The surface covered by this nanobody, on a DNA-binding response regulator from Paracoccus, comprised a short β-strand, the loop leading into it, and parts of the neighbouring helices and loops. All structures and binding outcomes here were computed, and none was measured.

Target sequence: MQLDILMIEDEVNIAEAVRFILTRAGWRVDLHGDGDGAIQIIRTQRPRLLILDLMLPNRSGAEILAELRQDADPELAAMPVLMLTARGQVGDAGGQADAVLSKPFDNDDLRAMVRKMLS

Starting nanobody sequence: ELQLVESGGGLVQAGGSLTVSCAASGFTISRAIMGWSRQAPGKERELVAGIDFGGSTTYADTVKGRFTISRDNAKNTLYLQMNSLKPEDTAMYYCARLMLDVGTGRFTPIYWGQGTQVTVSG

Computed backbone of the complex, before any changes:
Amino acid sequence: MQLDILMIEDEVNIAEAVRFILTRAGWRVDLHGDGDGAIQIIRTQRPRLLILDLMLPNRSGAEILAELRQDADPELAAMPVLMLTARGQVGDAGGQADAVLSKPFDNDDLRAMVRKMLS
Amino acid sequence: ELQLVESGGGLVQAGGSLTVSCAASGFTISRAIMGWSRQAPGKERELVAGIDFGGSTTYADTVKGRFTISRDNAKNTLYLQMNSLKPEDTAMYYCARLMLDVGTGRFTPIYWGQGTQVTVSG
């Protein structure tokens, strides 16, 4: 079974809240709490949607996204990405996310955006 | 490599019509938010049309009712049909992949091609 959503987020309370919201909406969700090793997990799990925090320990969400977009596998390179950030800055986000959601966010906005990106 | 290549620009008389095209490579346009921006000489670049993941479209007020954005997913190509053209529509037209800021509802170009010139005379 293909994973629907992989979330890379180091803040446990945020990660668990998002998993709760999205799992109740019927999606299969997995979590990873560190920027280090994230690209390998993305390649292995091949989620339909990546939710990626900009601010991560060891390796930023922007660096991970830049590497992902340059992947030789077009499925990985084109993966839909929702970036989470405290500031909502496009330049700092690496410039290649499909959508940005600023923290703190409305649960309805999160759910609606994920549904749209998974359609 | 991610690439956007615009074509179809040219000289057209006022009141006329023109379709510009954008061939995308390195990604699937149906899984992206796409749009057309334009830049007239000495002016800021302006987003004129957008199309999201589900095919919902938006337009700048200055072109609404005259311009139509569409895509052909089989050809991975974005189009802008421009009708009832005015001299004020003279600009370089850029195909763009857009990012949505969910909190504000604003679209921001992530990257764009080299553009295709549309010149409306008369």

Residues are numbered sequentially along each chain, not by an antibody scheme. In the starting model, the binder's CDR3 lay along the strand, making backbone hydrogen bonds to target Asp98 and Val100, while its Arg97 formed a salt bridge with that same aspartate. CDR2 met the helix carrying target Met113, Lys116 and Met117, and CDR1 rested on target Ala78 and Pro80. Each variant was made from, and compared with, the best design so far, which I call the working design.

The first variant carried V102W. The binder's Val102, in CDR3, hydrogen-bonded backbone to backbone with target Val100 and sat against target Val100, Leu101 and Met113. With tryptophan there, predicted binding dropped. The variant had no reliable bound arrangement, so there were no new contacts to inspect, but the indole was probably too bulky for a place where the two backbones ran so close.

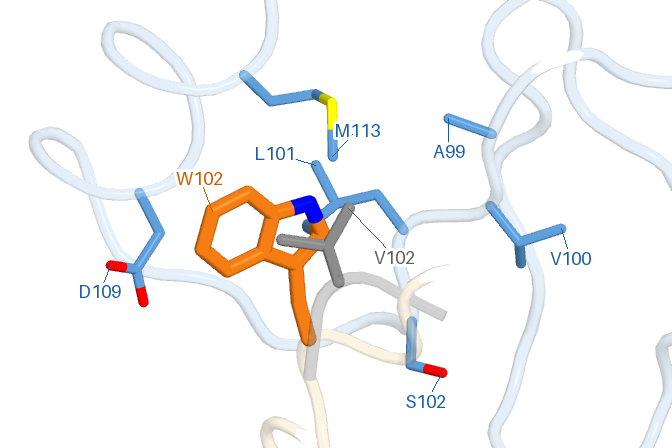
The V102W edit, with the old side chain in gray, the new one in orange, and target residues including Val100, Leu101 and Met113 in blue. Each close-up shows one of several predicted models, with close polar atoms joined by dashes; the text follows the consensus of the predictions, so the two can differ.

D101G removed the side chain of the adjacent binder residue, Asp101, which only grazed target Val100. The computed consequence for complex formation was a loss. The nanobody could no longer be placed with confidence. So slight a contact hardly explained this, though glycine may have made the paired stretch of CDR3 too flexible.

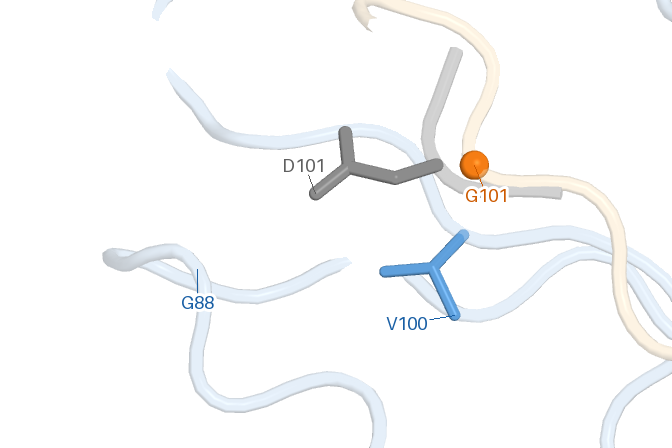
The D101G edit beside target Gly88 and Val100.

M99V shortened the binder's Met99, a CDR3 residue that lay across target Ala97, Asp98, Ala99 and Val100. The prediction was a worse binder. No convincing complex emerged, and I suspect that a short, β-branched valine could not cover the stretch that methionine had spanned.

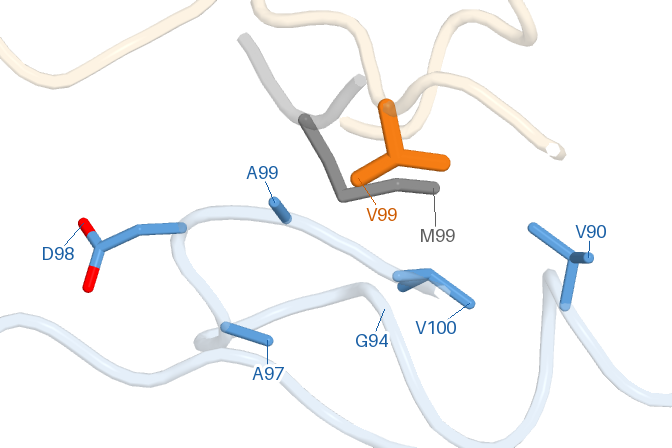
The M99V edit with target Val90, Gly94 and Ala97 through Val100.

L100K put a charge at the binder's Leu100, whose backbone bonded to target Asp98 and Val100 and whose side chain leaned on target Met113. The change decreased the modelled affinity. The binding mode became uncertain, plausibly because lysine brought an ammonium group into a largely nonpolar spot, where shedding its water would be costly.

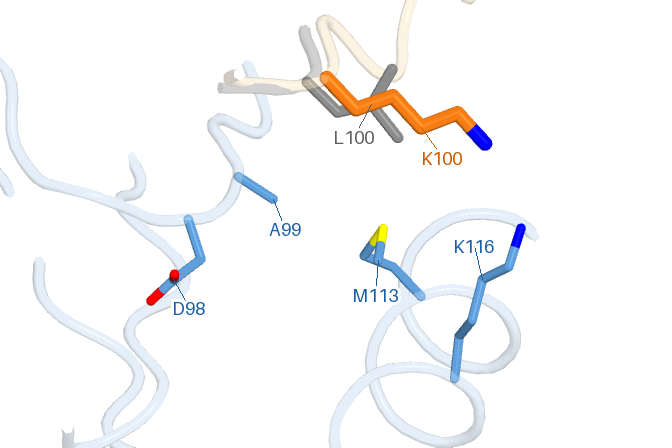
The L100K variant laid onto the earlier design's pose, near target Asp98, Ala99, Met113 and Lys116.

L100G took the side chain off the same leucine, leaving nothing at that position to reach target Met113. This edit was predicted to weaken binding. Again the model did not settle on a complex. Glycine could in principle make the same backbone bonds, so the likely costs were lost hydrophobic contact and a looser loop.

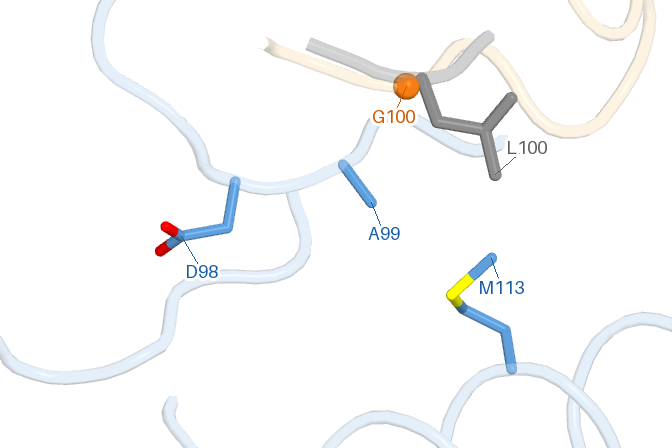
The L100G edit facing target Asp98, Ala99 and Met113.

T108E placed an acid further along CDR3, at the binder's Thr108, which had no consistent contact with the target. It reduced computed binding, and no trustworthy pose was found. The contacts offered no explanation, although an effect on the shape of the loop was possible.

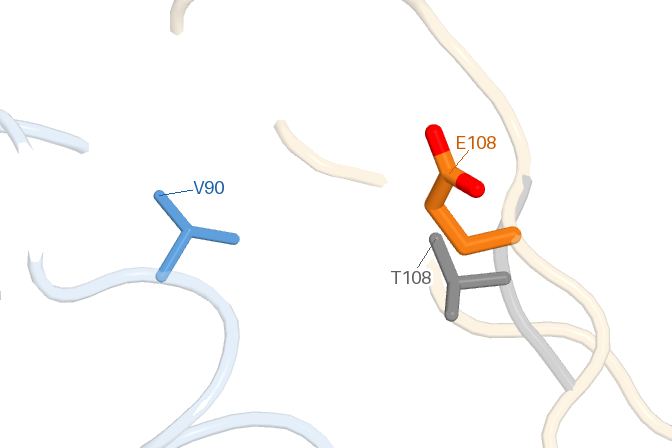
The T108E edit, shown with target Val90.

L100I, still on the starting sequence, exchanged the leucine next to target Met113 for its isomer. Predicted binding rose, and this variant became the working design. The binder's Ile100 kept the backbone bonds to target Asp98 and Val100 and touched target Ala99 as well as Met113. Isoleucine favours extended backbones and may have fitted the strand better, at least in this version of the loop.

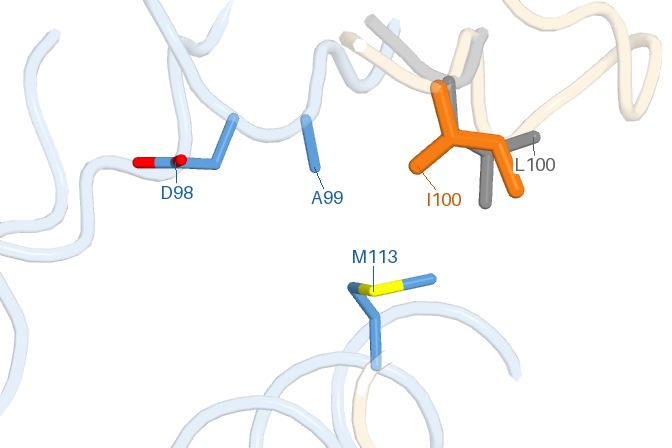
The L100I edit among target Asp98, Ala99 and Met113.

M99R replaced the binder's Met99, which in the working design lay over target Gly94 and Ala97 through Val100. The modelled result was a gain in complex formation, and the edit was carried forward. Arg99 preserved that packing, added a salt bridge to target Asp92, and hydrogen-bonded to the backbone of target Gly91 and Gly95. Its aliphatic stem apparently did the job of methionine, while its guanidinium group reached polar partners in the target's loop.

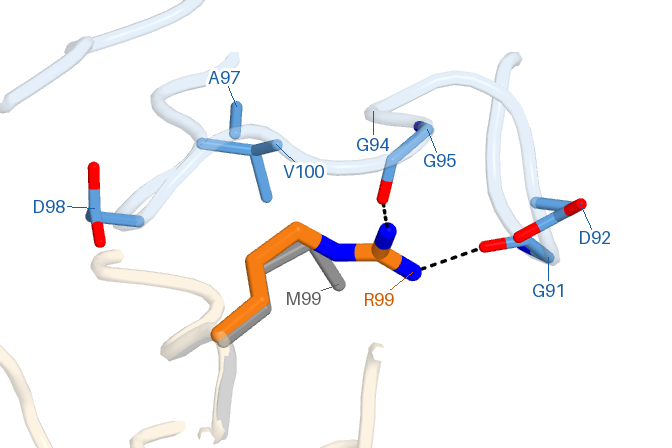
The M99R edit with target residues including Gly91, Asp92, Gly95 and Val100.

The next variant combined F53W in CDR2 with G103N in CDR3. The binder's Phe53 rested on target Lys116 and Met117, whereas its Gly103 had no lasting partner. Together the edits gave a better predicted binder, and both entered the working design. Trp53 covered target Met113 along with Lys116 and Met117, and Asn103 hydrogen-bonded to the backbone and side chain of target Ser102. Either the broader ring on the helix or the added bonds along the strand could have been responsible, since neither edit was tried alone.

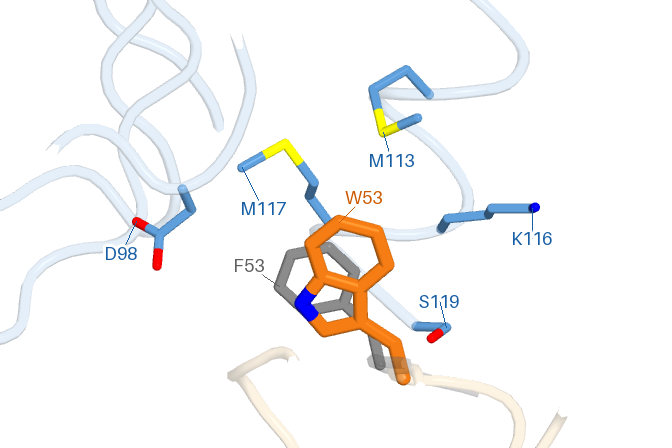
The F53W edit with target residues including Met113, Lys116 and Met117.

R99M returned methionine to the position where the binder's arginine engaged target Asp92 and the backbone of Gly91 and Gly95. The change lowered the expected affinity, so arginine stayed. Met99 still touched target Ala97, Asp98 and Val100 but made none of the polar links, which supported the idea that they accounted for arginine's advantage.

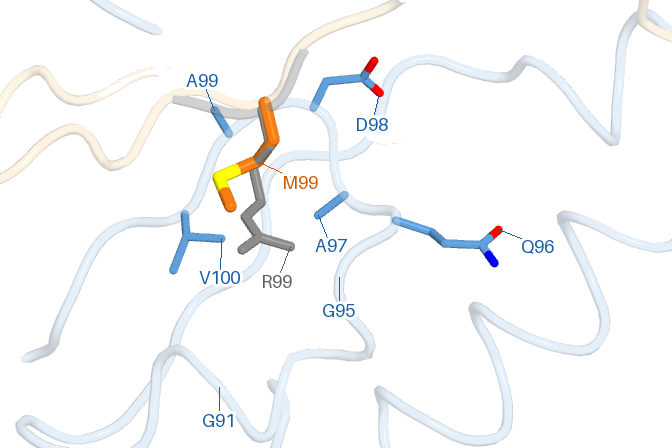
The R99M edit alongside target Gly91 and Gly95 through Val100.

S56D introduced an acid at the binder's Ser56, a CDR2 residue that made no persistent contact with the target. It was predicted to leave binding about the same and was not kept. Asp56 did form a salt bridge with target Lys116. An ion pair at the rim of an interface often barely repays the cost of displacing water, which may have been the case here.

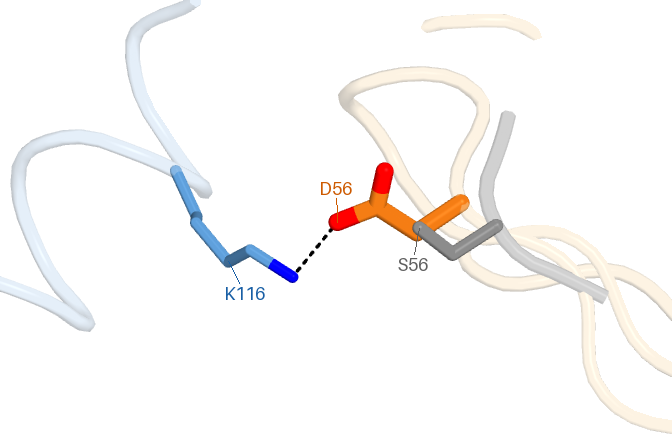
The S56D edit and target Lys116.

Another variant paired R31I with R99M. The binder's Arg31, in CDR1, only brushed target Arg48 and Pro80, while its Arg99 held the loop around target Asp92. The pair did not appreciably alter computed binding, and neither edit was adopted. Ile31 settled against target Ala78 and Pro80, and Met99 lay along target Ala97 through Val100 without the polar bonds. Because R99M alone had been a loss on the same background, R31I seemed to compensate, perhaps by suiting that small nonpolar patch.

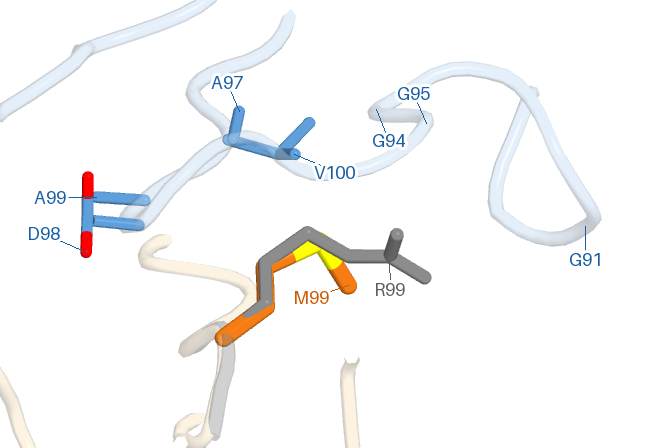
The R99M edit of the paired variant, with target Gly91, Gly94, Gly95 and Ala97 through Val100.

I100L restored leucine at the binder's Ile100, which now touched target Ala99 and retained its backbone bonds to target Asp98 and Val100. Predicted binding stayed roughly level, and the working design kept isoleucine. Leu100 made the same bonds and contacted both target Ala99 and Met113. The earlier preference for isoleucine thus appeared to depend on context, with either isomer serving once the surrounding residues had changed.

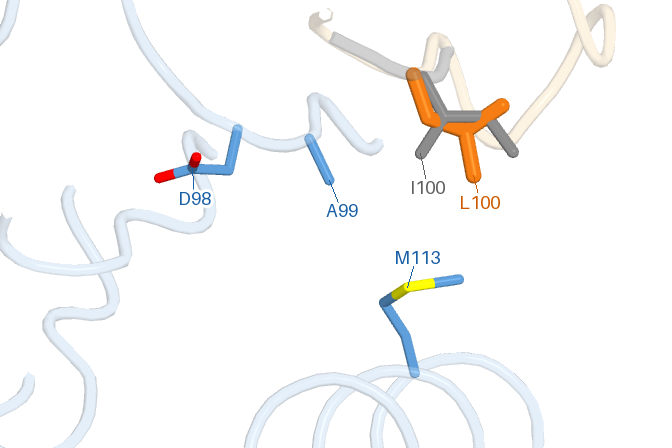
The I100L edit next to target Asp98, Ala99 and Met113.

I100R put arginine in place of that same isoleucine, against target Ala99. The computed consequence was a large loss of binding, with no dependable placement of the nanobody. As with lysine earlier, a long cationic side chain probably did not suit the surface formed by target Ala99 and Met113, even though arginine was favoured just one binder position away.

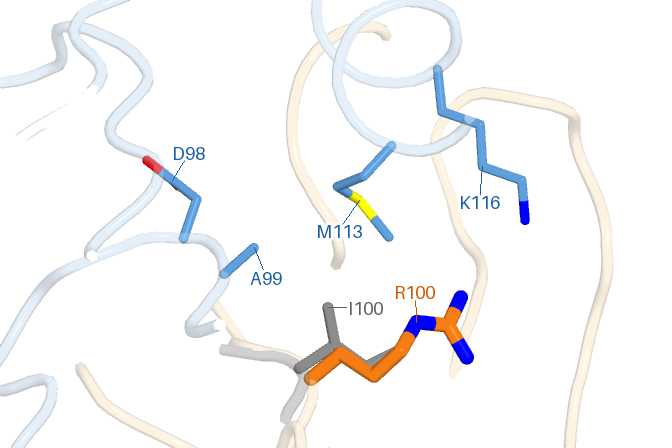
The I100R variant laid onto the earlier design's pose, with target Asp98, Ala99, Met113 and Lys116.

R99V exchanged the binder's Arg99, which spanned the target from Val100 to Asp92, for valine. The prediction was a far worse binder, and its bound geometry was unresolved. Valine had now fared badly against both methionine and arginine, suggesting that this position needed length and flexibility first, with charge as an added benefit.

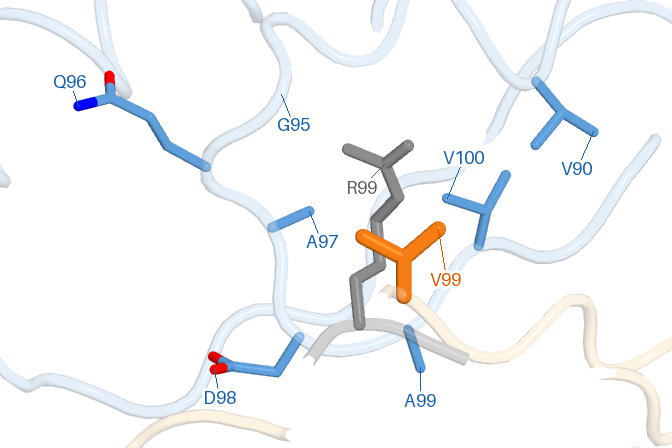
The R99V edit with target Val90 and Gly95 through Val100.

D52R reversed the charge of the binder's Asp52 in CDR2. That residue had formed a salt bridge with target Lys116 in the starting model but made only marginal contact with it in the working design. The change sharply decreased the modelled affinity and left no credible complex. Repulsion from the lysine or crowding beside the binder's Trp53 seemed likelier causes than the loss of so faint a contact.

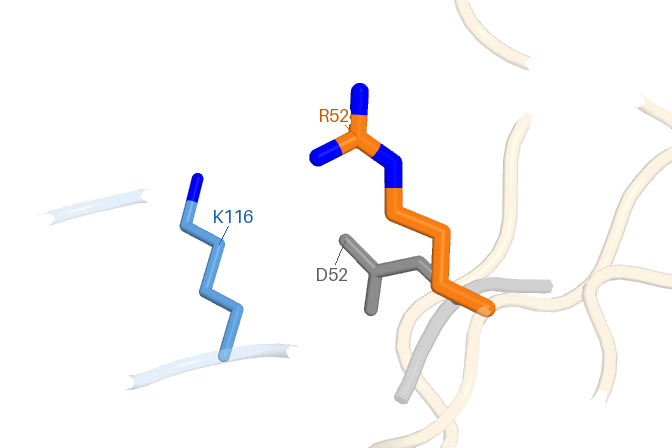
The D52R edit, shown with target Lys116.

G26D added a side chain at the binder's Gly26, in CDR1, which skimmed target Pro74 and Ala78. It was predicted to strengthen binding and was retained. Asp26 packed against target Pro74 with no salt bridge or hydrogen bond to the target, so the benefit may have come from closer contact or a less flexible CDR1. The contacts gave no sign that the charge itself mattered.

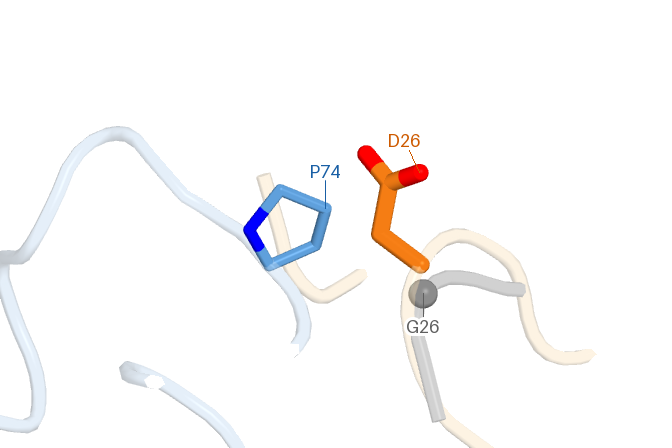
The G26D edit beside target Pro74.

That variant was the best design overall. It carried G26D, F53W, M99R, L100I and G103N, had a confidently modelled interface, and was predicted to bind far better than the starting nanobody.

Final nanobody sequence: ELQLVESGGGLVQAGGSLTVSCAASDFTISRAIMGWSRQAPGKERELVAGIDWGGSTTYADTVKGRFTISRDNAKNTLYLQMNSLKPEDTAMYYCARLRIDVNTGRFTPIYWGQGTQVTVSG

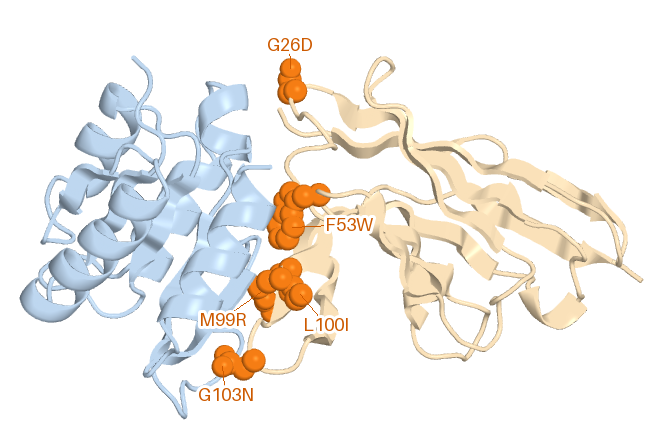
The whole final complex, with the target in pale blue, the binder in pale orange, and the side chains that differ from the start as orange spheres.

Above all, the predictions favoured a CDR3 paired with the target's strand, with binder positions 100 and 102 supplying the backbone bonds to target Asp98 and Val100. Position 100 called for isoleucine or leucine against target Ala99 and Met113, and position 102 preferred compact valine to tryptophan. Binder position 99 needed a long side chain, best of all an arginine that could both lie along the target and reach its Asp92.

Around that core, the models favoured the combination of binder Trp53 on the methionine-bearing helix and Asn103 at target Ser102, as well as binder Asp26 against target Pro74. The binder's Phe27, Arg97 and Ile110 also stayed in the interface, but were never varied. An extra salt bridge from binder position 56 brought no clear predicted benefit. The binder edits that the predictions argued against were a positive charge at 100, arginine at 52, glycine at 100 or 101, valine at 99, a bulky ring at 102 and glutamate at 108.